The target is a bacterial winged helix-turn-helix domain-containing protein.

Target sequence: MYLDYNNRIAFHKNRKINLTVKEFDILFFLASYPGQVFTHRQIYETVWGKEYFCDEGNVTAHIGHIRKKIELDPRNPVFIQTVRGIGYKFAKK

Starting nanobody, numbered sequentially along its chain: QVQLVESGGGLVQAGGSLRLSCAASGRTSSIVLVGWFRQAQGKEREFVATIYFSDGRTYYTNSVKGRFTISRDDATNTVYLQMNSLKPEDTAIYYCAAVGNPDSEDDEDDYVNNYWGQGTQVTVSS

A model of the two together, with the target as the first chain:
């Protein structure tokens, strides 16, 4: 999977994946540091550029939308992994 | 490629200050963001701060907000981490990491390019 930050474009198996700006920015941030666990707060504040307050559902909803677009089976994700009780990480290669 | 060299680590007493530098060389125009991470002995590496090159957005983990400042000097391709009011809990090896667009669309194993420095030790004595 290939991520072009300047154009906000993702490719997988030579197919363009249509992501919103926020979906792309979350995916890019997580993929930037494979294996690193990021909390909802860290993801939110990095991607939205503002202070986090009680908006965990927003990050979770965006992760769900990204998974539907990049995972073969969103219920068994292999790229964006949930670390229960902590947050999310991108899989190591 | 991009090479990163951290510097500025050392021994400092609690309440003191240090400024870390992350000097980038090579194909630095592809860099999108730089982050600082730290790893204390026996612990997992944790995120500290990041700066986006496009608009200068910065983000900090809660434990360092108000004490640490990440900044960039465009002319020298150097990112700084100014660390004030240091505590013994800040003792760790500090790593900078740069993230850029991949060089080729044909490599299915390339998500983004990331580059890590070798780390610089920060020790804060009580």
């Amino acid at each position: 999977m290939y991520l072009d930050y300047n154009n906000r474009i993702a490719f997988h198996k030579n197919r363009k994946i249509n992501l919103t700006v926020k979906e792309f920015d979350i995916l890019f941030f997580l993929a930037s540091y494979p294996g690193q666990v990021f909390t909802h707060r860290q993801i939110y504040e990095t991607v939205w550029g503002k202070e986090y307050f009680c908006d965990e559902g927003n990050v979770t909803a965006h992760i769900g939308h990204i998974r539907k677009k990049i995972e073969l089976d969103p219920r068994n994700p292999v790229f964006i992994q949930t670390v229960r009780g902590i947050g999310y990480k991108f899989a190591k290669k | 490629q991009v090479q990163l060299v951290e510097s500025g680590g050392g021994l400092v007493q609690a309440g003191g200050s240090l400024r870390l530098s992350c000097a980038a060389s090579g194909r630095t125009s592809s860099i999108v963001l730089v982050g600082w991470f730290r790893q204390a002995q026996g612990k997992e590496r944790e995120f500290v701060a990041t700066i986006y090159f496009s608009d200068g957005r910065t983000y900090y983990t809660n434990s360092v907000k108000g004490r640490f400042t990440i900044s960039r000097d465009d002319a020298t391709n150097t990112v700084y981490l100014q660390m004030n009011s240091l505590k013994p809990e800040d003792t760790a090896i500090y790593y900078c990491a740069a993230v850029g667009n991949p060089d080729s669309e044909d490599d299915e194993d390339d998500y983004v390019n990331n580059y890590w420095g070798q780390g610089t030790q920060v020790t804060v004595s009580s």

All structures and outcomes here are computed predictions, not experimental measurements.

What does Ser104→Asn, in the binder's CDR3, do in the first trial?

Result: The predicted effect is neutral, and the starting design remains the reference. Serine only grazes target Tyr2, and asparagine makes no lasting contact, so this small polar side chain appears to contribute little either way.

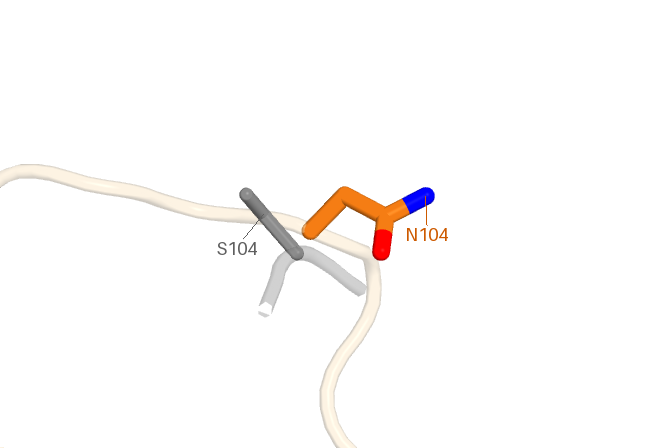
Ser104→Asn, with no target residue near enough to draw; close-ups show old side chains in gray, new ones in orange and target residues in blue. The close-ups each come from a single predicted structure, whose polar contacts are dashed; the text goes by what most predictions agree on, which may be fewer bonds.

How does the binder respond to Arg57→Lys in CDR2 with Ser104→Asp in CDR3?

Result: It ranks worse, and both substitutions are dropped. Arg57 hydrogen-bonds to the backbone of target Val47, while Ser104 is marginal. Lysine keeps the charge with different bonding geometry, and aspartate adds a negative charge. The variant cannot be placed reliably, leaving the cause open.

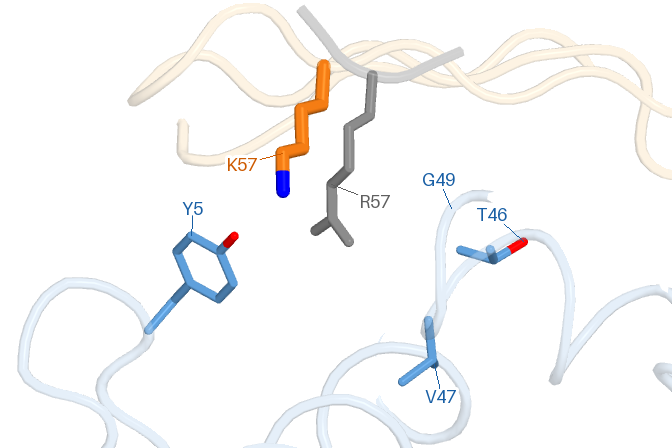
Arg57→Lys beside target Tyr5, Thr46, Val47 and Gly49.

What comes of Pro102→Asn and Glu105→Arg, both in CDR3?

Result: The pair is predicted to stabilize the complex and enters the reference. Both original residues rest against Tyr2, on a target strand. Asn102 keeps that contact and adds a hydrogen bond through its backbone, while Arg105 reaches target Phe11 as well as Tyr2. Binder Asn101 also settles against target Asp4. Arginine's long chain and flat tip suit aromatic neighbors, though either substitution could account for the gain.

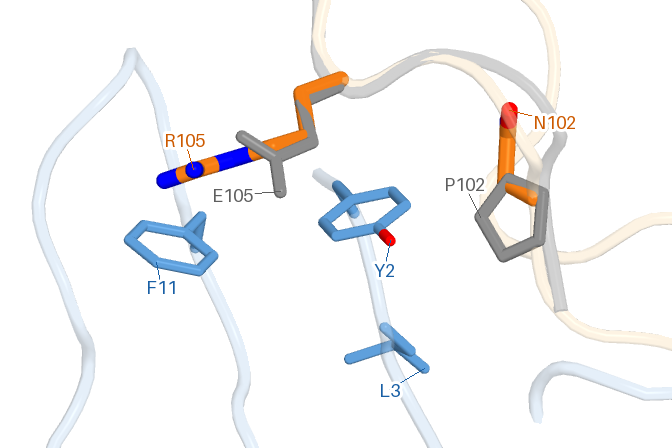
Pro102→Asn and Glu105→Arg with target Tyr2, Leu3 and Phe11.

What happens when CDR2 takes Ser54→Trp and Arg57→Leu?

Result: The predicted effect is strongly negative, so the reference stands. Ser54 brushes target Tyr5. Arg57 bonds to the target's Val47 backbone and lies against Gly49, albeit near the like charge of Lys22. Leucine cannot make that bond, and tryptophan may be too bulky, but no dependable binding arrangement emerges to test either idea.

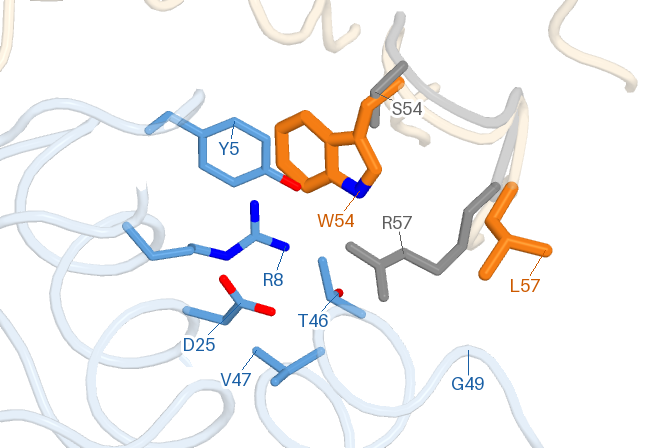
Ser54→Trp and Arg57→Leu laid onto the earlier pose, near target Tyr5, Thr46, Val47 and Gly49.

What does a trial of Asp110→Trp in CDR3 show?

Result: The ranking is essentially unchanged, and aspartate stays. It has only a faint contact with target Met1, whereas tryptophan lies against Met1 and Phe79. These greasy partners suit an indole ring, yet bring no net gain here. Binder Arg57 meanwhile loses its contact with target Gly49.

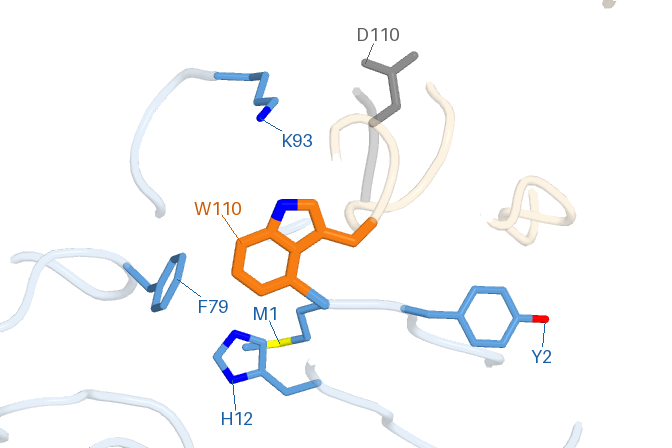
Asp110→Trp near target Met1, His12 and Phe79, with the old binder laid onto the new pose.

How does Asn101→Gln, also in CDR3, fare?

Result: It ranks level with the reference and is not kept. Asparagine touches target Asp4 and hydrogen-bonds to the Tyr5 backbone. The longer glutamine retains both and adds bonds to Asp4 and the Asn6 backbone. Such bonds may gain little because they replace bonds to water.

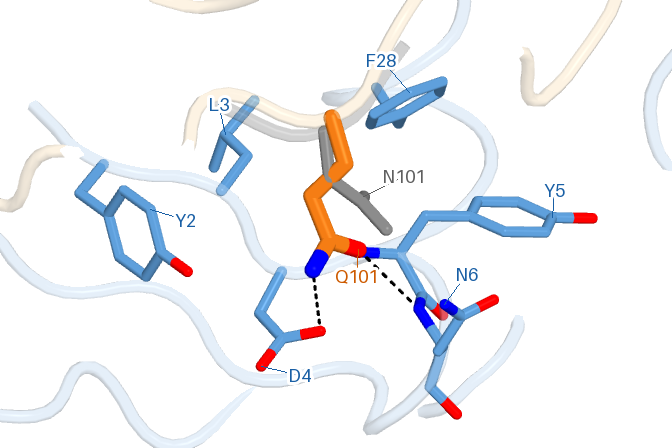
Asn101→Gln with target Asp4, Tyr5 and Asn6.

What is the effect of Leu33→Phe in CDR1?

Result: The predicted effect is positive, and this design becomes the reference. Leucine meets only target Tyr33. Phenylalanine also reaches Phe28, Phe29 and Ser32 on the adjoining target helix, and the larger ring probably fills this aromatic patch better. The binder's framework joins in: Phe37 meets target Phe38, Phe47 meets target Phe29, and Arg45 hydrogen-bonds to target Gln36. These changes come at the cost of the contacts between binder Gly35 and target Tyr33 and between binder Asn101 and target Asp4.

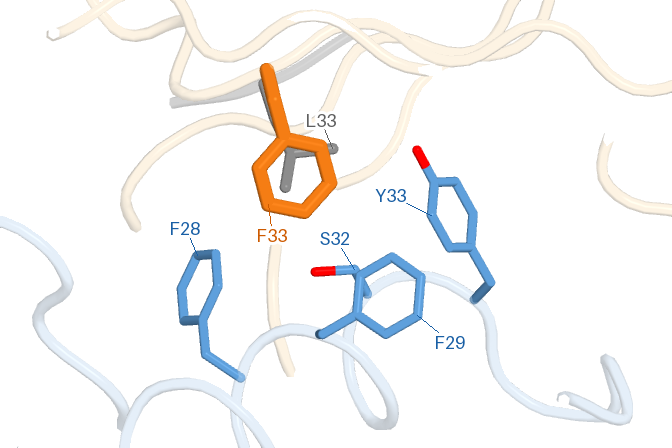
Leu33→Phe among target Phe28, Phe29, Ser32 and Tyr33.

Where do Val99→Asn, Asn101→Tyr and Asn102→Arg, all in CDR3, leave the design?

Result: They are predicted to destabilize the complex and are discarded. Val99 sits against target Phe28, Ser32 and Tyr33; asparagine hydrogen-bonds to Ser32 but leaves both rings. Tyr101 loses its predecessor's bonds to target Asp4 and the Tyr5 backbone. Arg102 still touches target Tyr2, without the backbone bond. Lost hydrophobic contact and lost hydrogen bonds are both plausible causes.

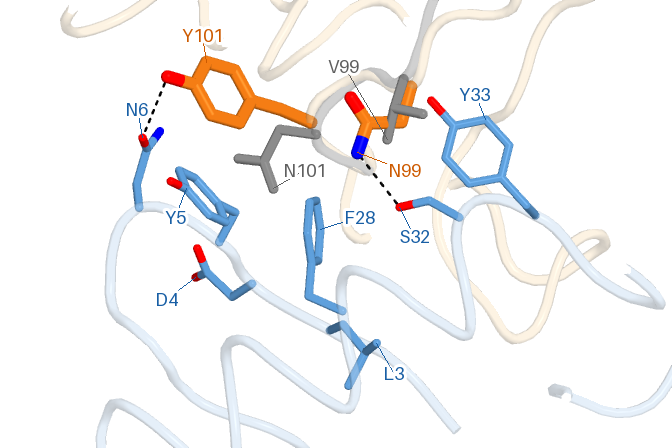
Val99→Asn and Asn101→Tyr with target Asp4, Tyr5, Phe28, Ser32 and Tyr33.

What follows from Arg57→Gly in CDR2 together with Asn102→Asp and Asp110→Ile in CDR3?

Result: The variant ranks far worse, and none is retained. In the reference, Arg57 and Asp110 only skim the target, while Asn102 holds target Tyr2 by contact and a backbone hydrogen bond. Glycine could loosen CDR2, and the other two shift charge along CDR3, but the modelled complex is too uncertain to explain the drop.

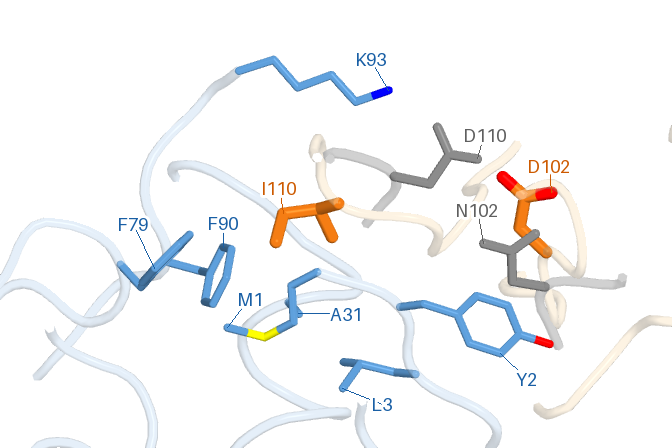
Asn102→Asp and Asp110→Ile near target Met1, Tyr2, Leu3, Phe79 and Lys93.

What about reversing a CDR3 charge with Asp110→Arg?

Result: The predicted effect is negligible, and the reference holds. Aspartate lightly touches target Met1, Tyr2 and Lys93, and arginine just Met1. Binder Asp109 gains contact with target Lys93 as binder Val112 leaves target Ala31. The sign of the charge at position 110 seems to matter little.

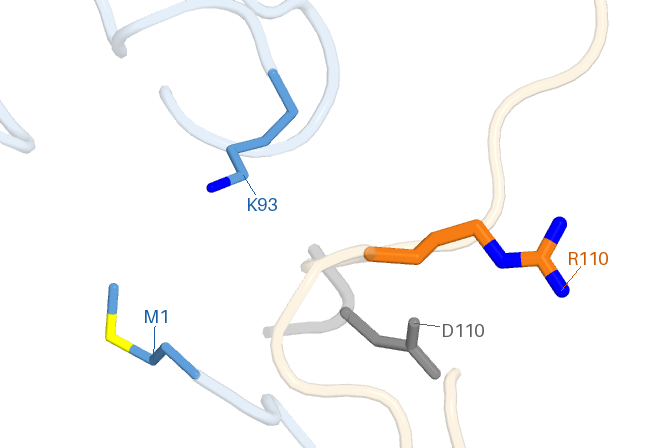
Asp110→Arg beside target Met1 and Lys93.

How do Asn102→Pro and Asn114→Ala in CDR3 compare with the reference?

Result: The design ranks better, and both are carried forward. The returning proline gives up the backbone bond to target Tyr2 but lies against both Tyr2 and Leu3. Asn114 bonds to the backbone of target Ser32; alanine makes a bond there through its own backbone and also meets target Tyr33. Compact nonpolar side chains plausibly suit both spots. Since proline returns without harm, the earlier gain may owe more to Arg105 than to Asn102, though neither was tested alone.

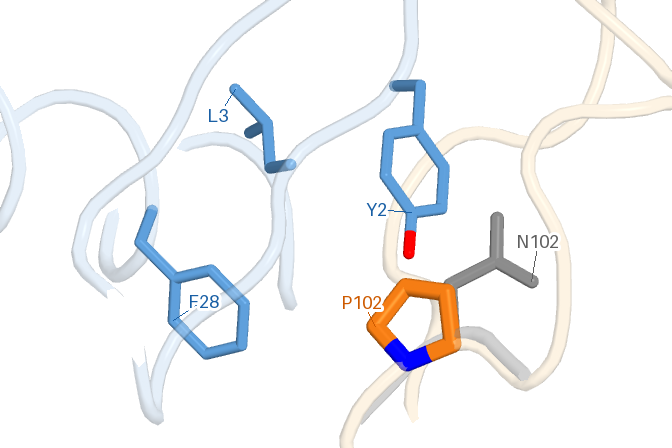
Asn102→Pro with target Tyr2, Leu3 and Phe28.

What does the trial of Arg57→Thr in CDR2 and Asp110→Ser in CDR3 give?

Result: The pair is predicted to destabilize the complex greatly and is set aside. Arg57, now bonded to the backbone of target Thr46, gives way to a threonine with no stable contact. Ser110 stays as peripheral as aspartate, and binder Asn101 loses its bond to target Asp4. These modest changes do not readily explain so large a fall.

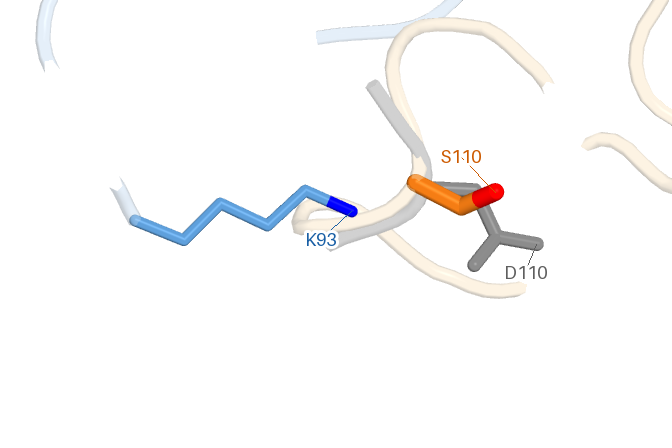
Asp110→Ser near target Lys93.

What happens with Arg57→Ala in CDR2 plus Gly100→Leu and Asp110→Trp in CDR3?

Result: Their predicted effect is positive, and all three enter the reference. Ala57 loses the bond to the target's Thr46 backbone, but binder Tyr52 now makes one, so arginine is evidently dispensable in this setting. Leu100, like glycine, only grazes target Phe28.

The largest contact change is at position 110. Aspartate just brushes target Lys93, whereas tryptophan nestles among target Met1, Leu3, His12, Leu27, Ile70 and Phe79, a mostly hydrophobic pocket. Binder Tyr111 leaves target Met1, and Arg105 leaves target Phe11. Filling the pocket is an attractive explanation, but the same tryptophan was neutral earlier, so any benefit seems to depend on the surrounding sequence.

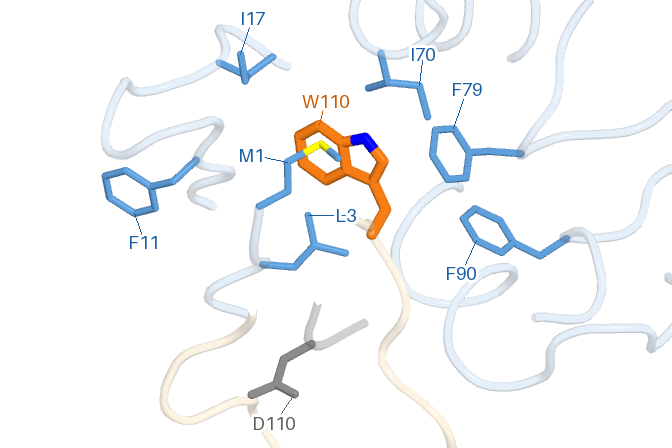
Asp110→Trp among target Met1, Leu3, Ile70 and Phe79, with the old binder laid onto the new pose.

What do Arg105→Glu and Trp110→Gly do to CDR3?

Result: The predicted effect is sharply negative, and neither is kept. Glycine forms backbone hydrogen bonds with target Met1 and Tyr2 but has no side chain for the pocket that tryptophan fills. Arg105 only skims target Met1 and Tyr2, and glutamate makes no persistent contact. Emptying the pocket is the likelier cause, although the charge reversal may contribute.

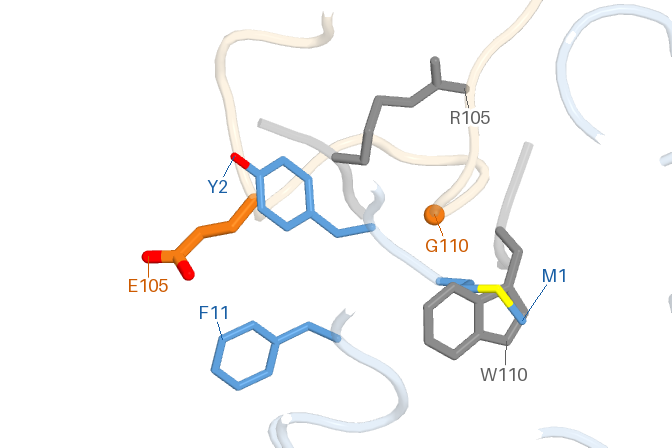
Arg105→Glu and Trp110→Gly near target Met1, Tyr2 and Phe11, with the old binder laid onto the new pose.

How does the design take Val32→Ile in CDR1 and Asp106→Val in CDR3?

Result: It ranks about the same, so the reference is unchanged. Isoleucine meets target Tyr5 and Phe28 just as valine does, and position 106 stays at the fringe near target Met1. Binder Asn101 trades its bond to the target's Tyr5 backbone for one to Asn6. The added hydrophobic bulk appears to find nothing new to fill.

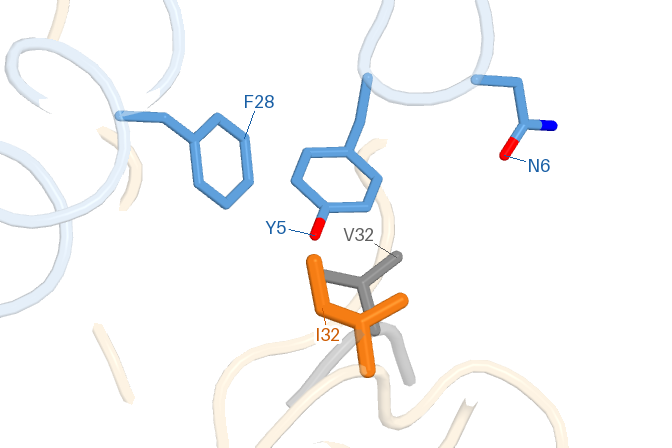
Val32→Ile with target Tyr5, Asn6 and Phe28.

What is the outcome of Phe33→Leu in CDR1 with Asp103→Tyr in CDR3?

Result: The design ranks much worse, and both are rejected. Phenylalanine spans target Tyr5, Phe28, Phe29, Ser32 and Tyr33, while leucine retains only Tyr33. Tyr103 is as marginal to target Tyr2 as aspartate, and binder Tyr52 loses its bond to the target's Thr46 backbone. Given the earlier gain from Leu33→Phe alone, removal of the ring is probably the main cause.

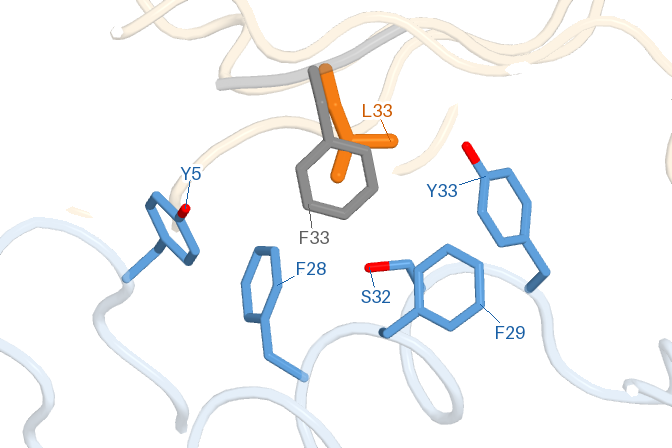
Phe33→Leu beside target Tyr5, Phe28, Phe29, Ser32 and Tyr33.

How about Tyr59→Gln in CDR2 alongside Tyr111→Leu and Ala114→Glu in CDR3?

Result: A large destabilization of the complex is predicted, and the reference stays. Tyr59 covers target Glu45, Thr46 and Gly49. Tyr111 lies among target Pro34, Phe79, Phe90, Lys92 and Lys93 and bonds to the Ala91 backbone. Ala114 sits by target Ser32 and Tyr33. The trial removes two broad rings and puts a charge at a close contact, but yields no trustworthy structure to apportion the loss.

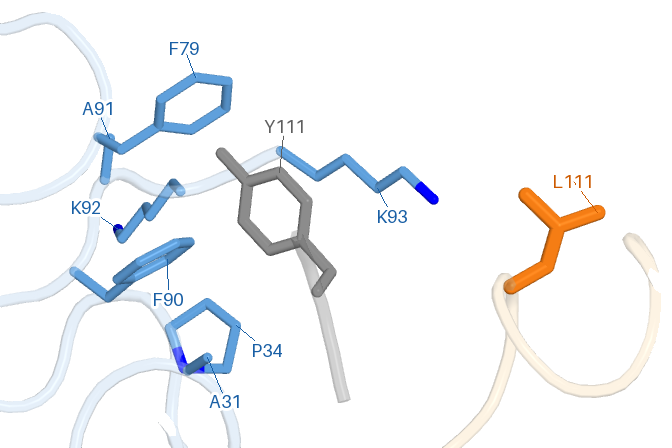
Tyr111→Leu laid onto the earlier pose, near target Pro34, Phe79, Phe90 and Ala91.

What does Gly35→Leu in CDR1 do?

Result: Its predicted effect is heavily negative, and glycine is kept. Gly35 just touches target Tyr33, and the leucine variant finds no convincing placement. A side chain here may crowd that ring or disturb the nanobody's own fold.

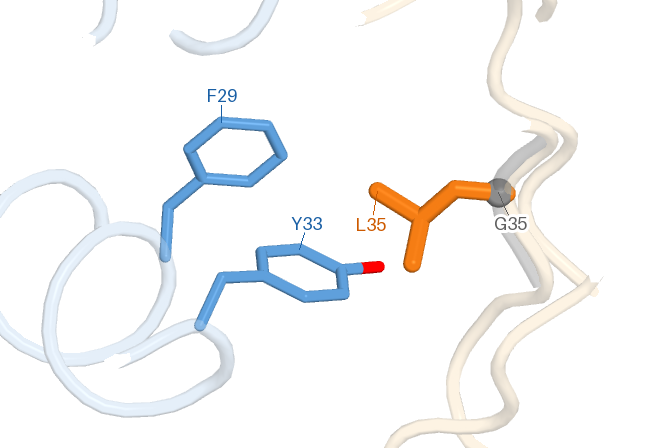
Gly35→Leu laid onto the earlier pose, beside target Phe29 and Tyr33.

The best design overall carries Leu33→Phe, Arg57→Ala, Gly100→Leu, Glu105→Arg, Asp110→Trp and Asn114→Ala, with Pro102 restored. It ranks far better than the start, and its interface is predicted with confidence.

Final sequence: QVQLVESGGGLVQAGGSLRLSCAASGRTSSIVFVGWFRQAQGKEREFVATIYFSDGATYYTNSVKGRFTISRDDATNTVYLQMNSLKPEDTAIYYCAAVLNPDSRDDEDWYVNAYWGQGTQVTVSS

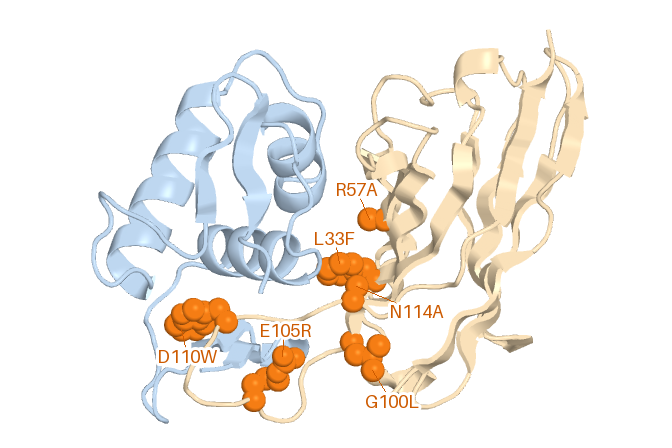
The whole final complex, with the target pale blue, the binder pale orange and side chains that differ from the start as orange spheres.

What does this target want from a binder?

The predictions favor covering the target's aromatic patch at Phe28, Phe29 and Tyr33. Phenylalanine at binder position 33 has the clearest support, with Val32, Val99, Ala114 and framework Phe37 and Trp116 around it. They also favor a large hydrophobic ring at binder position 110, provided it seats in the pocket by target Leu3, Leu27, Ile70 and Phe79. Binder Tyr111 beside target Phe90, and Tyr59 against target Glu45 and Thr46, look worth keeping, though they were only replaced together.

Polar contacts complete the modelled interface: an amide at binder position 101 bonds to the target's Tyr5 backbone, binder Ala114 and its neighbors bond to the target backbone at Ala31 and Ser32, and binder Lys65 and Asp109 pair with target Glu45 and Lys93.

The predictions argue against bulk at binder position 35 and, less directly, against shrinking the rings at 33 and 110 or making 99 polar. Position 57 calls for caution, since alanine was the only replacement to appear in an improved design, and none was tested alone. Extra hydrogen bonds or changes at the fringe offer little predicted gain by themselves.